# Side-chain changes in a minibinder for ribosomal protein bS6

The target is bS6 from Myxococcia, a protein of the small ribosomal subunit. The site comprises a face of its β-sheet with adjoining helices and a loop, and mixes nonpolar, aromatic and charged side chains. All structures and binding outcomes here are computed predictions, not measurements.

Target sequence: MSEALGKLREYETIVVLLPDVGDDVAQGAIDRVREVLAKKEAELLREERWGKRKLAFEVKKQNRGNYVLFHYVGLVGVVEELERTLRNMEVVIRFLTTVHGEVKDIQARRAEVEKLERERAAHRAKAEAERREREERESARGHDDDRRGRGDDDGDDEDDLRGAASGA

Starting binder, 64 residues: GKIKIKEIQVRDPETGEWVPVTLEIDLDKLDEDGFPKVTVYVEGAPKDYLILLIKKASRYALVL

Here is the predicted structure of the unmutated complex.
């Protein structure tokens, strides 16, 4: 296999966008990140939108932010250029990069990342199945009409974090 | 339980230096967003940018 031509390192950069920008502005910021990564010949492994979340402390008078995670592999200089670009973007209120080590085989790492994402999905599916099983055991007490649509057990709405949408 | 993650490097966005940190994740305590609580150990005073590291680690703690 070829010798190291420059060390490829694995990074994750979290970008926090202003909470009240429209989807087109948020997508524009994401596109700018992808453009910088492509220009620096970085390999984007994963992009996650976490949605609007509370901040532990206020940042630029905001206590919420719209989080996006970028997971990528690149050569020396990619992080510097990305962070320079992020700093110049008005919509970006904060960012942070971590390094996860050297990558010698991008395709092997991509396959690993895909495996981890499948395991995460399986873990969620198992947790969902266990939740349904608990609900069935509780229903087996057999003394209620079982108003499943009434929401007395309101854990079913926990994945909806669109409170900011109602505020927008 | 608690999980300790050592030898994480975080980029200081002002100086461009990589700063070593250690995370401690307490799976039994929750932060303001309902994720496991994370404490960051650094040499010197904490910096504002470490808040994002805490948020990232707490979100992914359940896959550890």
């Amino acid at each position: 296999m070829s010798e190291a031509l420059g060390k490829l390192r694995e990074y994750e950069t979290i970008v926090v966008l202003l909470p009240d920008v429209g989807d087109d502005v948020a997508q524009g910021a994401i596109d700018r990140v992808r453009e910088v990564l492509a220009k620096k010949e970085a390999e984007l492994l994963r992009e996650e939108r976490w949605g609007k979340r509370k901040l532990a402390f206020e940042v630029k008078k905001q206590n919420r932010g719209n989080y996006v995670l970028f997971h990528y592999v690149g050569l020396v200089g990619v992080v510097e250029e990305l962070e320079r670009t992020l700093r110049n973007m008005e919509v970006v209120i904060r960012f942070l990069t971590t390094v996860h080590g050297e990558v010698k085989d991008i395709q092997a790492r991509r396959a690993e990342v895909e495996k981890l994402e499948r395991e995460r999905a399986a873990h969620r599916a198992k947790a969902e199945a266990e939740r349904r099983e608990r609900e069935e055991r509780e229903s087996a007490r057999g003394h209620d009409d079982d108003r499943r649509g009434r929401g007395d057990d309101d854990g079913d709405d926990e994945d909806d974090l669109r409170g900011a949408a109602s505020g927008a | 339980g608690k999980i300790k993650i050592k030898e994480i490097q975080v980029r200081d966005p002002e100086t461009g230096e990589w700063v070593p940190v250690t995370l401690e994740i307490d799976l039994d305590k929750l932060d303001e967003d309902g994720f496991p609580k994370v404490t960051v150990y650094v040499e010197g005073a904490p910096k504002d940018y470490l808040i994002l590291l805490i948020k990232k680690a707490s979100r992914y703690a359940l896959v550890l």

Each step changes the parent, the best design so far, and is judged against it. A variant is carried forward only if it improves on the parent.

## Step 1. Y49M and K56R

The binder's loop residue Tyr49 rests on target Leu96. Its helical Lys56 forms a salt bridge with target Glu12, hydrogen-bonds to Thr98 and His100, and lies against Ile14, Trp50 and Leu69. Under these changes, predicted affinity goes down. The binder shifts, Met49 finds no steady contact, and Arg56 keeps only target Trp50. Arginine preserves the charge, but its broader tip may fit differently.

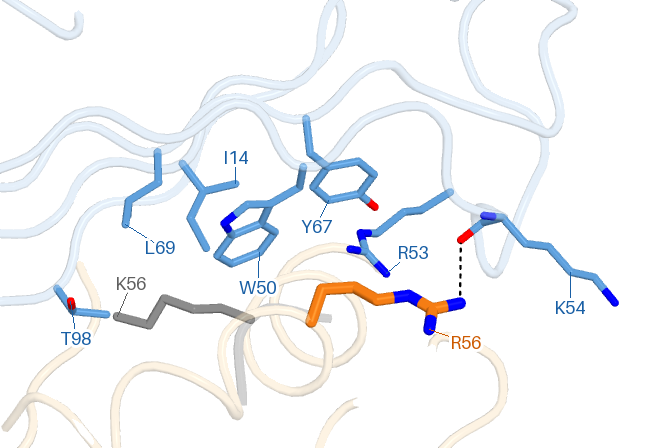
K56R near target Ile14, Trp50 and Leu69, with the old side chain gray, the new one orange and target residues blue. Dashes in these pictures mark polar contacts in a single prediction; the discussion ignores those that don't recur across predictions.

## Step 2. F35Y and R59F

Binder Phe35, on the third strand, touches target Arg53, while helical Arg59 lies on target Trp50, close to the positive charge of Arg53. Modelled association is on par with the parent, which is retained. In a shifted pose, Tyr35 loses its contact and Phe59 meets both target residues. Relief of charge repulsion may offset the lost packing.

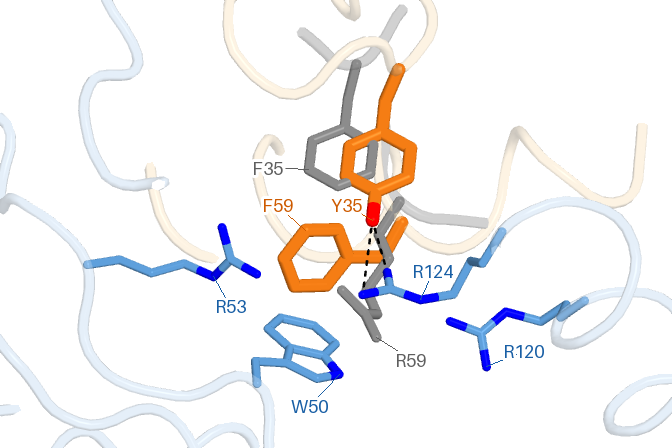
R59F and F35Y overlaid near target Trp50 and Arg53.

## Step 3. D33R and L53I

Binder Asp33, in a loop, grazes target Arg53 and Lys54; helical Leu53 grazes target Leu96 and Thr98. The variant's affinity is estimated to be lower than the parent's. No reliable pose emerges. Arginine may be repelled by the basic patch, and β-branched isoleucine suits a helix less well.

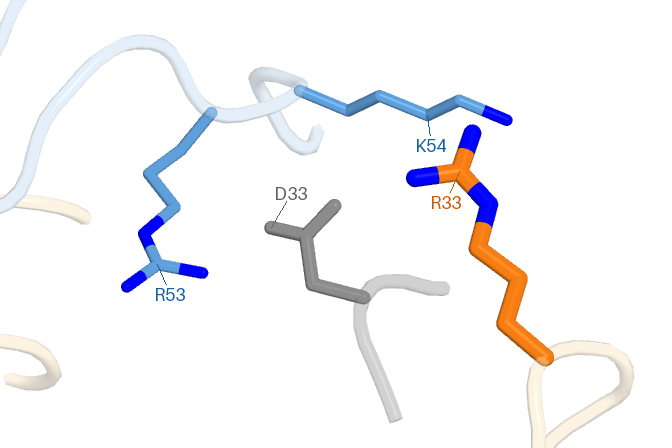
D33R overlaid near target Arg53 and Lys54.

## Step 4. P13L, Y49W and L52V

The backbone of binder Pro13, in a loop, hydrogen-bonds to target Arg87, and the residue touches Phe95. Binder Tyr49 covers target Leu96, and helical Leu52 nestles among target Val16, Tyr67, Arg94, Phe95 and Leu96. The expected effect on affinity is detrimental. The complex is too uncertain to read, though valine may underfill this largely nonpolar patch.

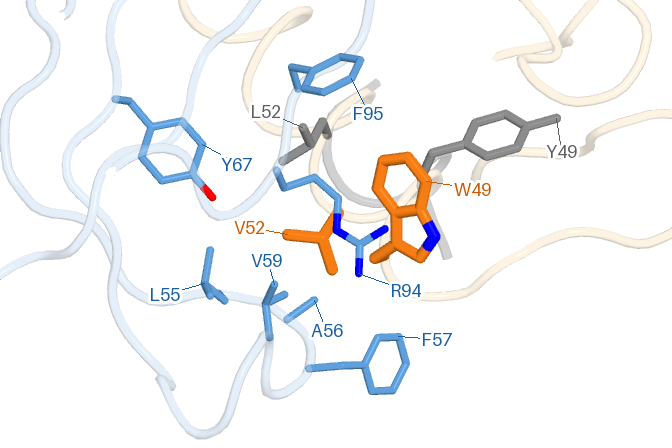
L52V and Y49W overlaid near target Tyr67, Arg94 and Phe95.

## Step 5. L52N and K55Q

Binder Leu52 occupies that patch, and Lys55, a helical turn away, touches target Tyr67 and hydrogen-bonds to the backbone of Lys54. With both replaced by amides, predicted affinity falls. The binder has no dependable placement, perhaps because burying polar asparagine costs hydration without matching leucine's packing.

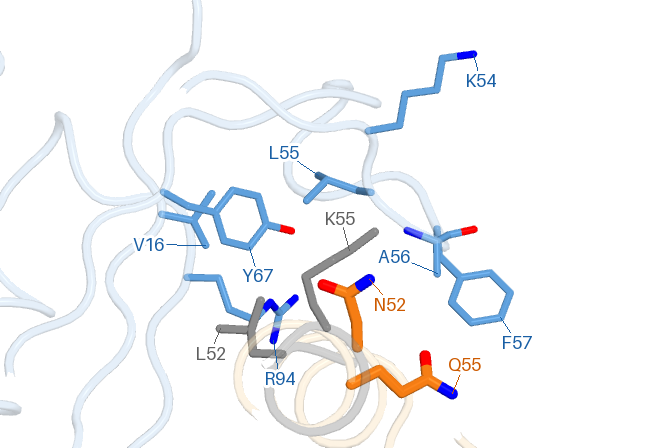
L52N and K55Q overlaid near target Val16, Lys54 and Tyr67.

## Step 6. Y60D and L62N

Late in the binder's helix, Tyr60 hydrogen-bonds to target Arg46 and Glu48 and packs against Trp50, Leu69 and Arg120; binder Leu62 has no steady partner. The variant's modelled association is favored over the parent's, and both changes are carried forward. Asp60 merely brushes target Arg120, and Asn62 target His123. As the pose shifts, binder Lys56 packs against target Glu12 but loses its bond to Thr98. The contacts do not readily explain the gain.

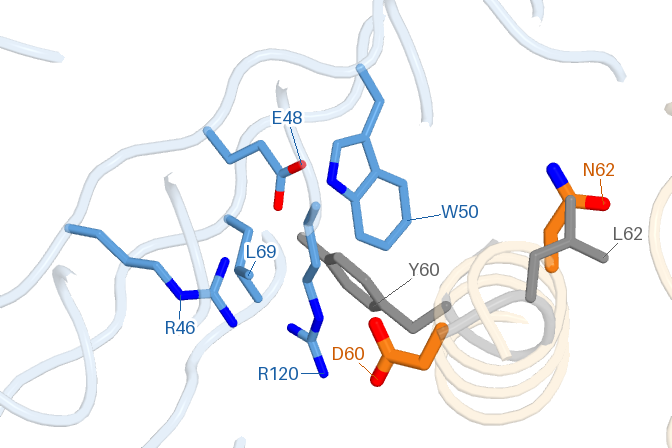
Y60D and L62N with target Arg46, Glu48, Trp50 and Arg120.

## Step 7. F35D and D48I

Binder Phe35 now has no steady contact. Binder Asp48, in the loop before the helix, touches target Phe57 and holds Arg94 by a salt bridge and a backbone hydrogen bond. Affinity is estimated to be lower than the parent's. Neither new residue engages the target, and binder Tyr49 leaves target Leu96. Losing the charge pair plausibly loosens the loop.

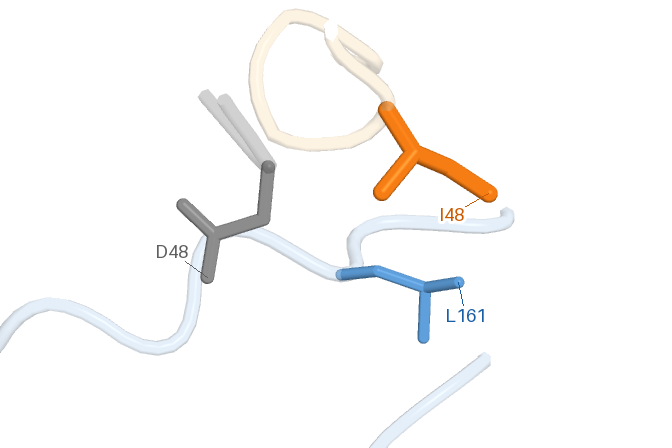
D48I overlaid near target Leu161.

## Step 8. R11F and Y49M

Arg11, on the binder's first strand, pairs with the backbone of target Thr97, lies along Val79 and Glu80, and forms a salt bridge with Glu83. Binder Tyr49 sits on target Leu96. The predicted effect on affinity is strongly detrimental. Both replacements keep the packing, and the backbone pairing survives, but the salt bridge is gone. An uncharged ring probably suits these glutamates poorly, although Y49M may contribute.

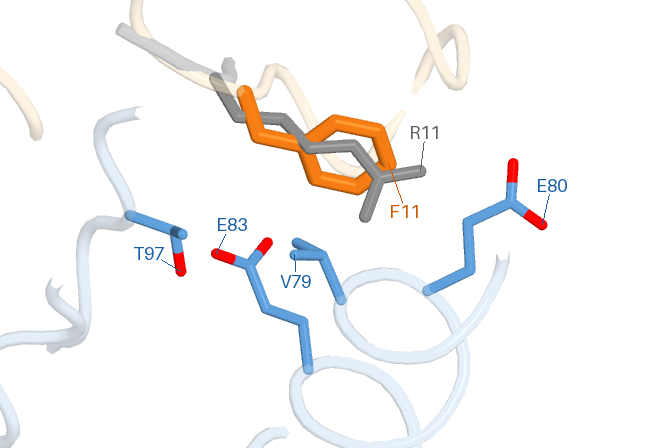
R11F with target Val79, Glu80, Glu83 and Thr97.

## Step 9. I51D, L52N and K55F

Along the binder's helix, Ile51 touches target Ala56, Leu52 fills the patch around target Val16, and Lys55 leans on target Tyr67. Under these changes, computed affinity goes down. Asp51 bonds to the target's Ala56 backbone and pairs with Arg94, whose salt bridge to binder Asp48 disappears. Asn52 hydrogen-bonds to target Tyr67 but leaves Val16 and Phe95, while Phe55 adds target Trp50 and Arg53. The new contacts apparently cannot repay those surrendered.

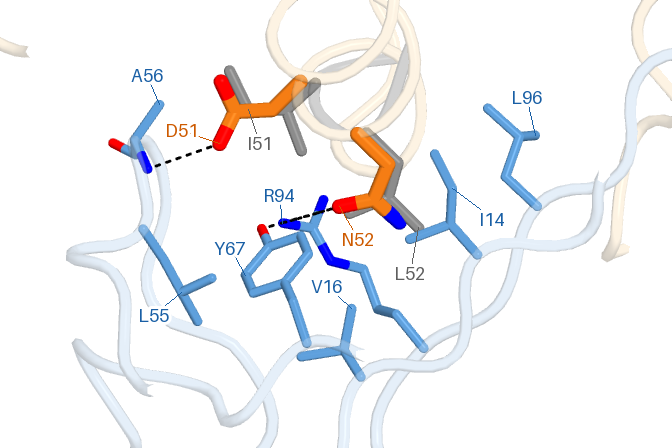
L52N and I51D with target Val16, Ala56, Tyr67 and Arg94.

## Step 10. W18M and K56Y

Trp18, on the binder's second strand, spans target Tyr11, Thr97, Thr98 and Val99; binder Lys56 pairs with target Glu12. Predicted association is disfavored relative to the parent. The pose shifts and Met18 retains only target Val99. Tyr56 hydrogen-bonds to target Glu12 and His100, without a salt bridge. Losing the broad indole surface is a likely cost.

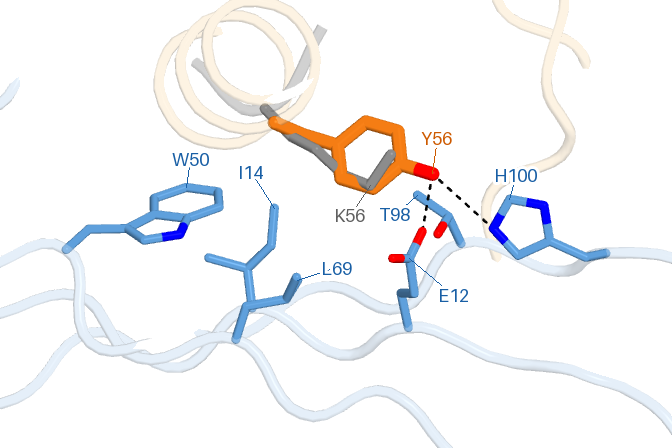
K56Y with target Glu12, Ile14 and His100.

## Step 11. F35L, Y49H and I51V

Binder Phe35 lacks a steady partner, Tyr49 touches target Leu96, and binder Ile51 touches target Ala56. The variant's affinity is estimated to be far lower than the parent's. No trustworthy pose remains to explain why; smaller side chains at binder positions 49 and 51 may cover the nonpolar surface poorly.

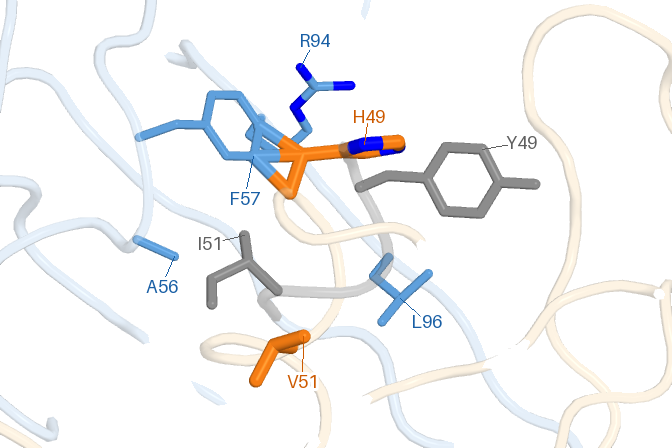
Y49H and I51V with target Ala56, Phe57 and Leu96.

## Step 12. Y49F, L52M and L53K

Binder Tyr49 and Leu52 share target Leu96, while binder Leu53 skims target Ile14, Leu96 and Thr98. The expected effect on affinity is severely detrimental. In the shifted complex, Phe49 takes over Leu52's patch, Met52 moves to target Arg53 and Tyr67, and Lys53 captures target Glu12 from binder Lys56. The helix seems to settle into a less favorable register.

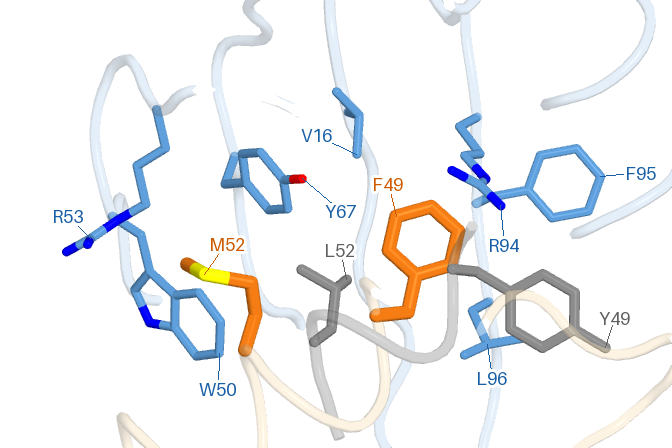
L52M and Y49F overlaid near target Val16, Tyr67 and Leu96.

## Step 13. D48N and D60F

Binder Asp48 holds target Arg94, and binder Asp60 only brushes target Arg120. Under these changes, predicted affinity drops sharply. Asn48 has no lasting contact, Phe60 lies on target Trp50, and the displaced binder's Leu52 leaves target Val16. With step 7, this suggests that the negative charge at position 48 matters, though neither step isolates it.

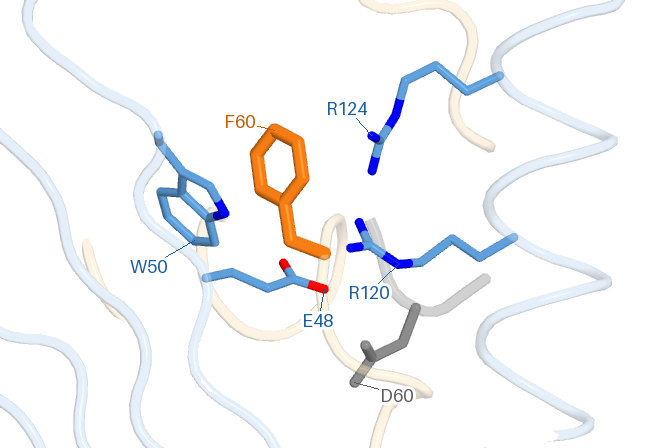
D60F overlaid near target Glu48, Trp50 and Arg120.

## Step 14. I51N, L52N and K56Q

Binder Ile51 meets target Ala56, Leu52 covers the patch around target Val16, and Lys56 pairs with target Glu12. Modelled association is disfavored relative to the parent. Asn51 loses contact, Asn52 slides to target Ala56 and Phe57, and Gln56 moves to target Arg53. These amides probably offer too little nonpolar surface to keep the helix seated.

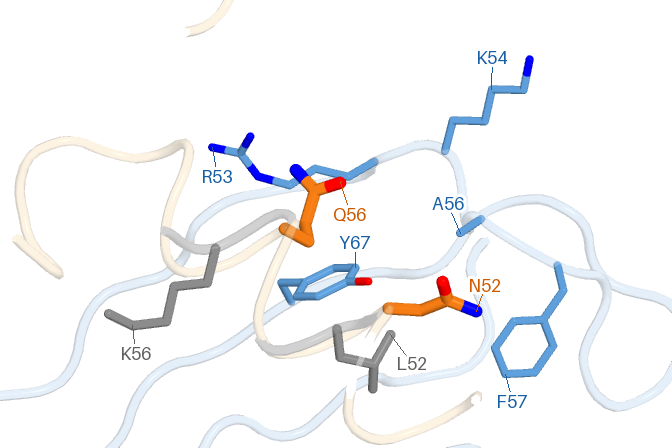
K56Q and L52N overlaid near target Arg53, Ala56 and Phe57.

## Step 15. I51L and K55F

Binder Ile51 and Lys55 touch target Ala56 and Tyr67, respectively. Affinity is estimated to be lower than the parent's. Yet Leu51 adds target Phe57, Phe55 adds target Trp50 and Arg53, and binder Glu32 gains a salt bridge with target Lys54. The contacts leave the decline unexplained.

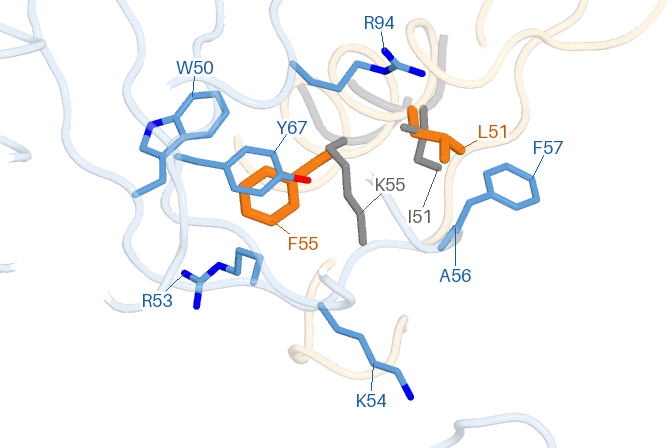
K55F and I51L with target Trp50, Arg53, Phe57 and Tyr67.

## Step 16. R11L and F35M

Binder Arg11 pairs with target Glu83, whereas binder Phe35 has no stable partner. The computed effect on affinity is strongly detrimental. The binder cannot be placed with confidence. As in step 8, a nonpolar residue replaces the arginine, pointing to its salt bridge as a probable anchor.

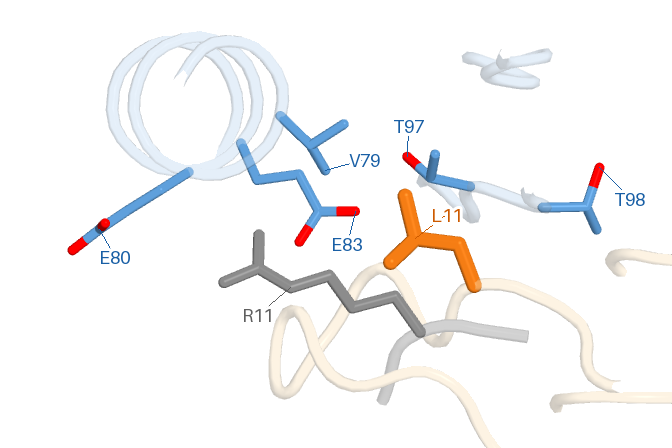
R11L overlaid near target Val79, Glu80 and Glu83.

## Step 17. K47P and N62A

Binder Lys47, in the loop before the helix, makes no steady contact, and binder Asn62 grazes target His123. Under these changes, predicted affinity goes up, and the variant becomes the parent. Neither new residue engages the target, so any benefit is probably indirect: proline may stiffen the loop, and alanine favors a helix more than asparagine does.

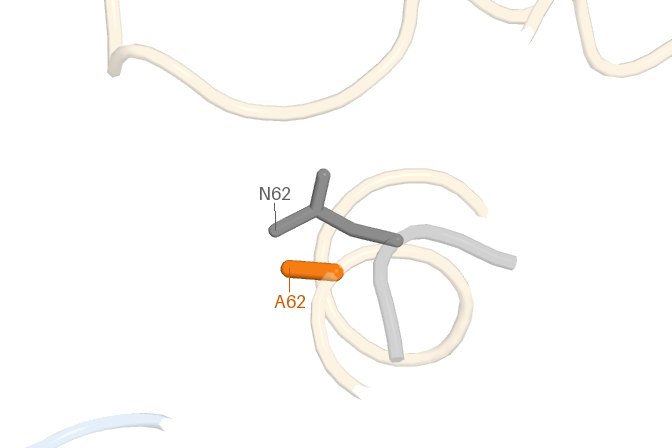
N62A, with no target residue near enough to be drawn.

## Step 18. Y49F and K56A

Binder Tyr49 rests on target Leu96, and binder Lys56 reaches target Glu12, Ile14, Trp50 and Leu69. Predicted association is heavily disfavored relative to the parent. Phe49 keeps its contact, but Ala56 retains only target Ile14. Binder Asp60 gains a salt bridge with target Arg46 yet also approaches Glu12. Without lysine between them, these acids may repel; the missing tyrosine hydroxyl could matter too.

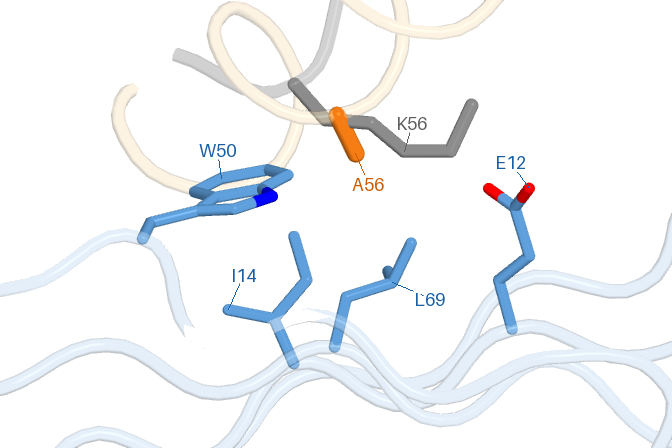
K56A with target Glu12, Ile14, Trp50 and Leu69.

## Step 19. I51E, K56A and D60Y

Binder Ile51 touches target Ala56 and Phe57, Lys56 pairs with target Glu12, and binder Asp60 skims target Arg120 and Arg124. The variant's affinity is estimated to be higher than the parent's, and all three changes are kept. Glu51 still touches target Ala56, and the binder's own Ala56 meets target Ile14. In a shifted pose, Tyr60 makes a backbone hydrogen bond with target Glu12 and packs on His100, while binder Ile8 and Val10 gain target His100 and Thr98. Alanine may be tolerated here because the acid at position 60 is gone, though keeping Tyr49 and adding Glu51 also distinguish this variant from step 18.

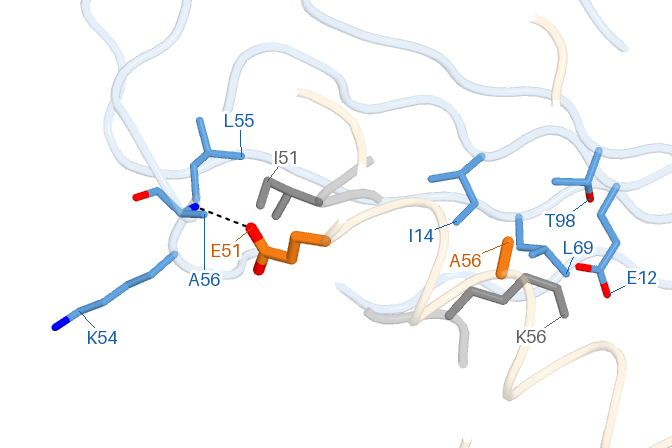
K56A and I51E with target Glu12, Ile14 and Ala56.

## The resulting design and what the target favors

The best design comes from step 19. It carries K47P, I51E, K56A and L62A, with position 60 back to tyrosine. Its modelled interface is confident, and it is predicted to bind far better than the start.

Final sequence: GKIKIKEIQVRDPETGEWVPVTLEIDLDKLDEDGFPKVTVYVEGAPPDYLELLIKAASRYAAVL

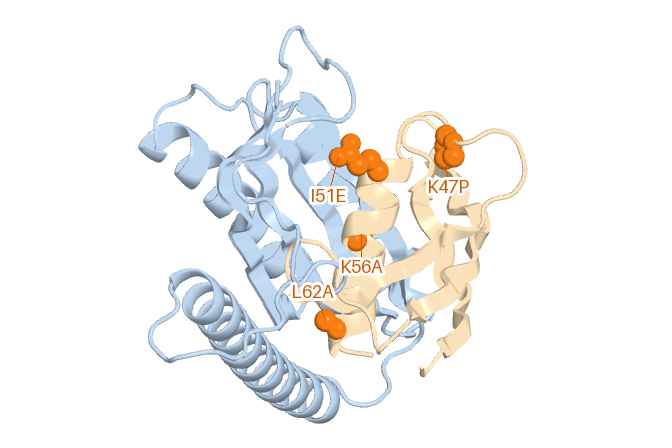
The final complex, with the target pale blue, the binder pale orange and side chains that differ from the start as orange spheres.

The predictions favor a binder strand paired through Gln9 and Arg11 with the backbone of target Val99 and Thr97. Binder position 11 appears to need a positive side chain for target Glu83, and position 18 a broad aromatic over the neighboring sheet. They also favor binder Asp48 beside target Arg94, Tyr49 on target Leu96, and Leu52 against target Tyr67, Arg94 and Leu96. These preferences are inferred from combined changes.

Further along the binder's helix, the preferred residues seem interdependent. Lysine at 56 works with aspartate at 60, and alanine with tyrosine, where Glu51 is also present. In the final model, binder Arg59 pairs with target Glu48, and binder Asp33 with target Arg53. Away from direct contact, proline at 47 and alanine at 62 are favored together.

The predictions discourage nonpolar residues at binder position 11, uncharged ones at 48, replacement of Tyr49, polar or smaller residues at 52, and phenylalanine at 55, whose extra contacts never accompany a predicted gain.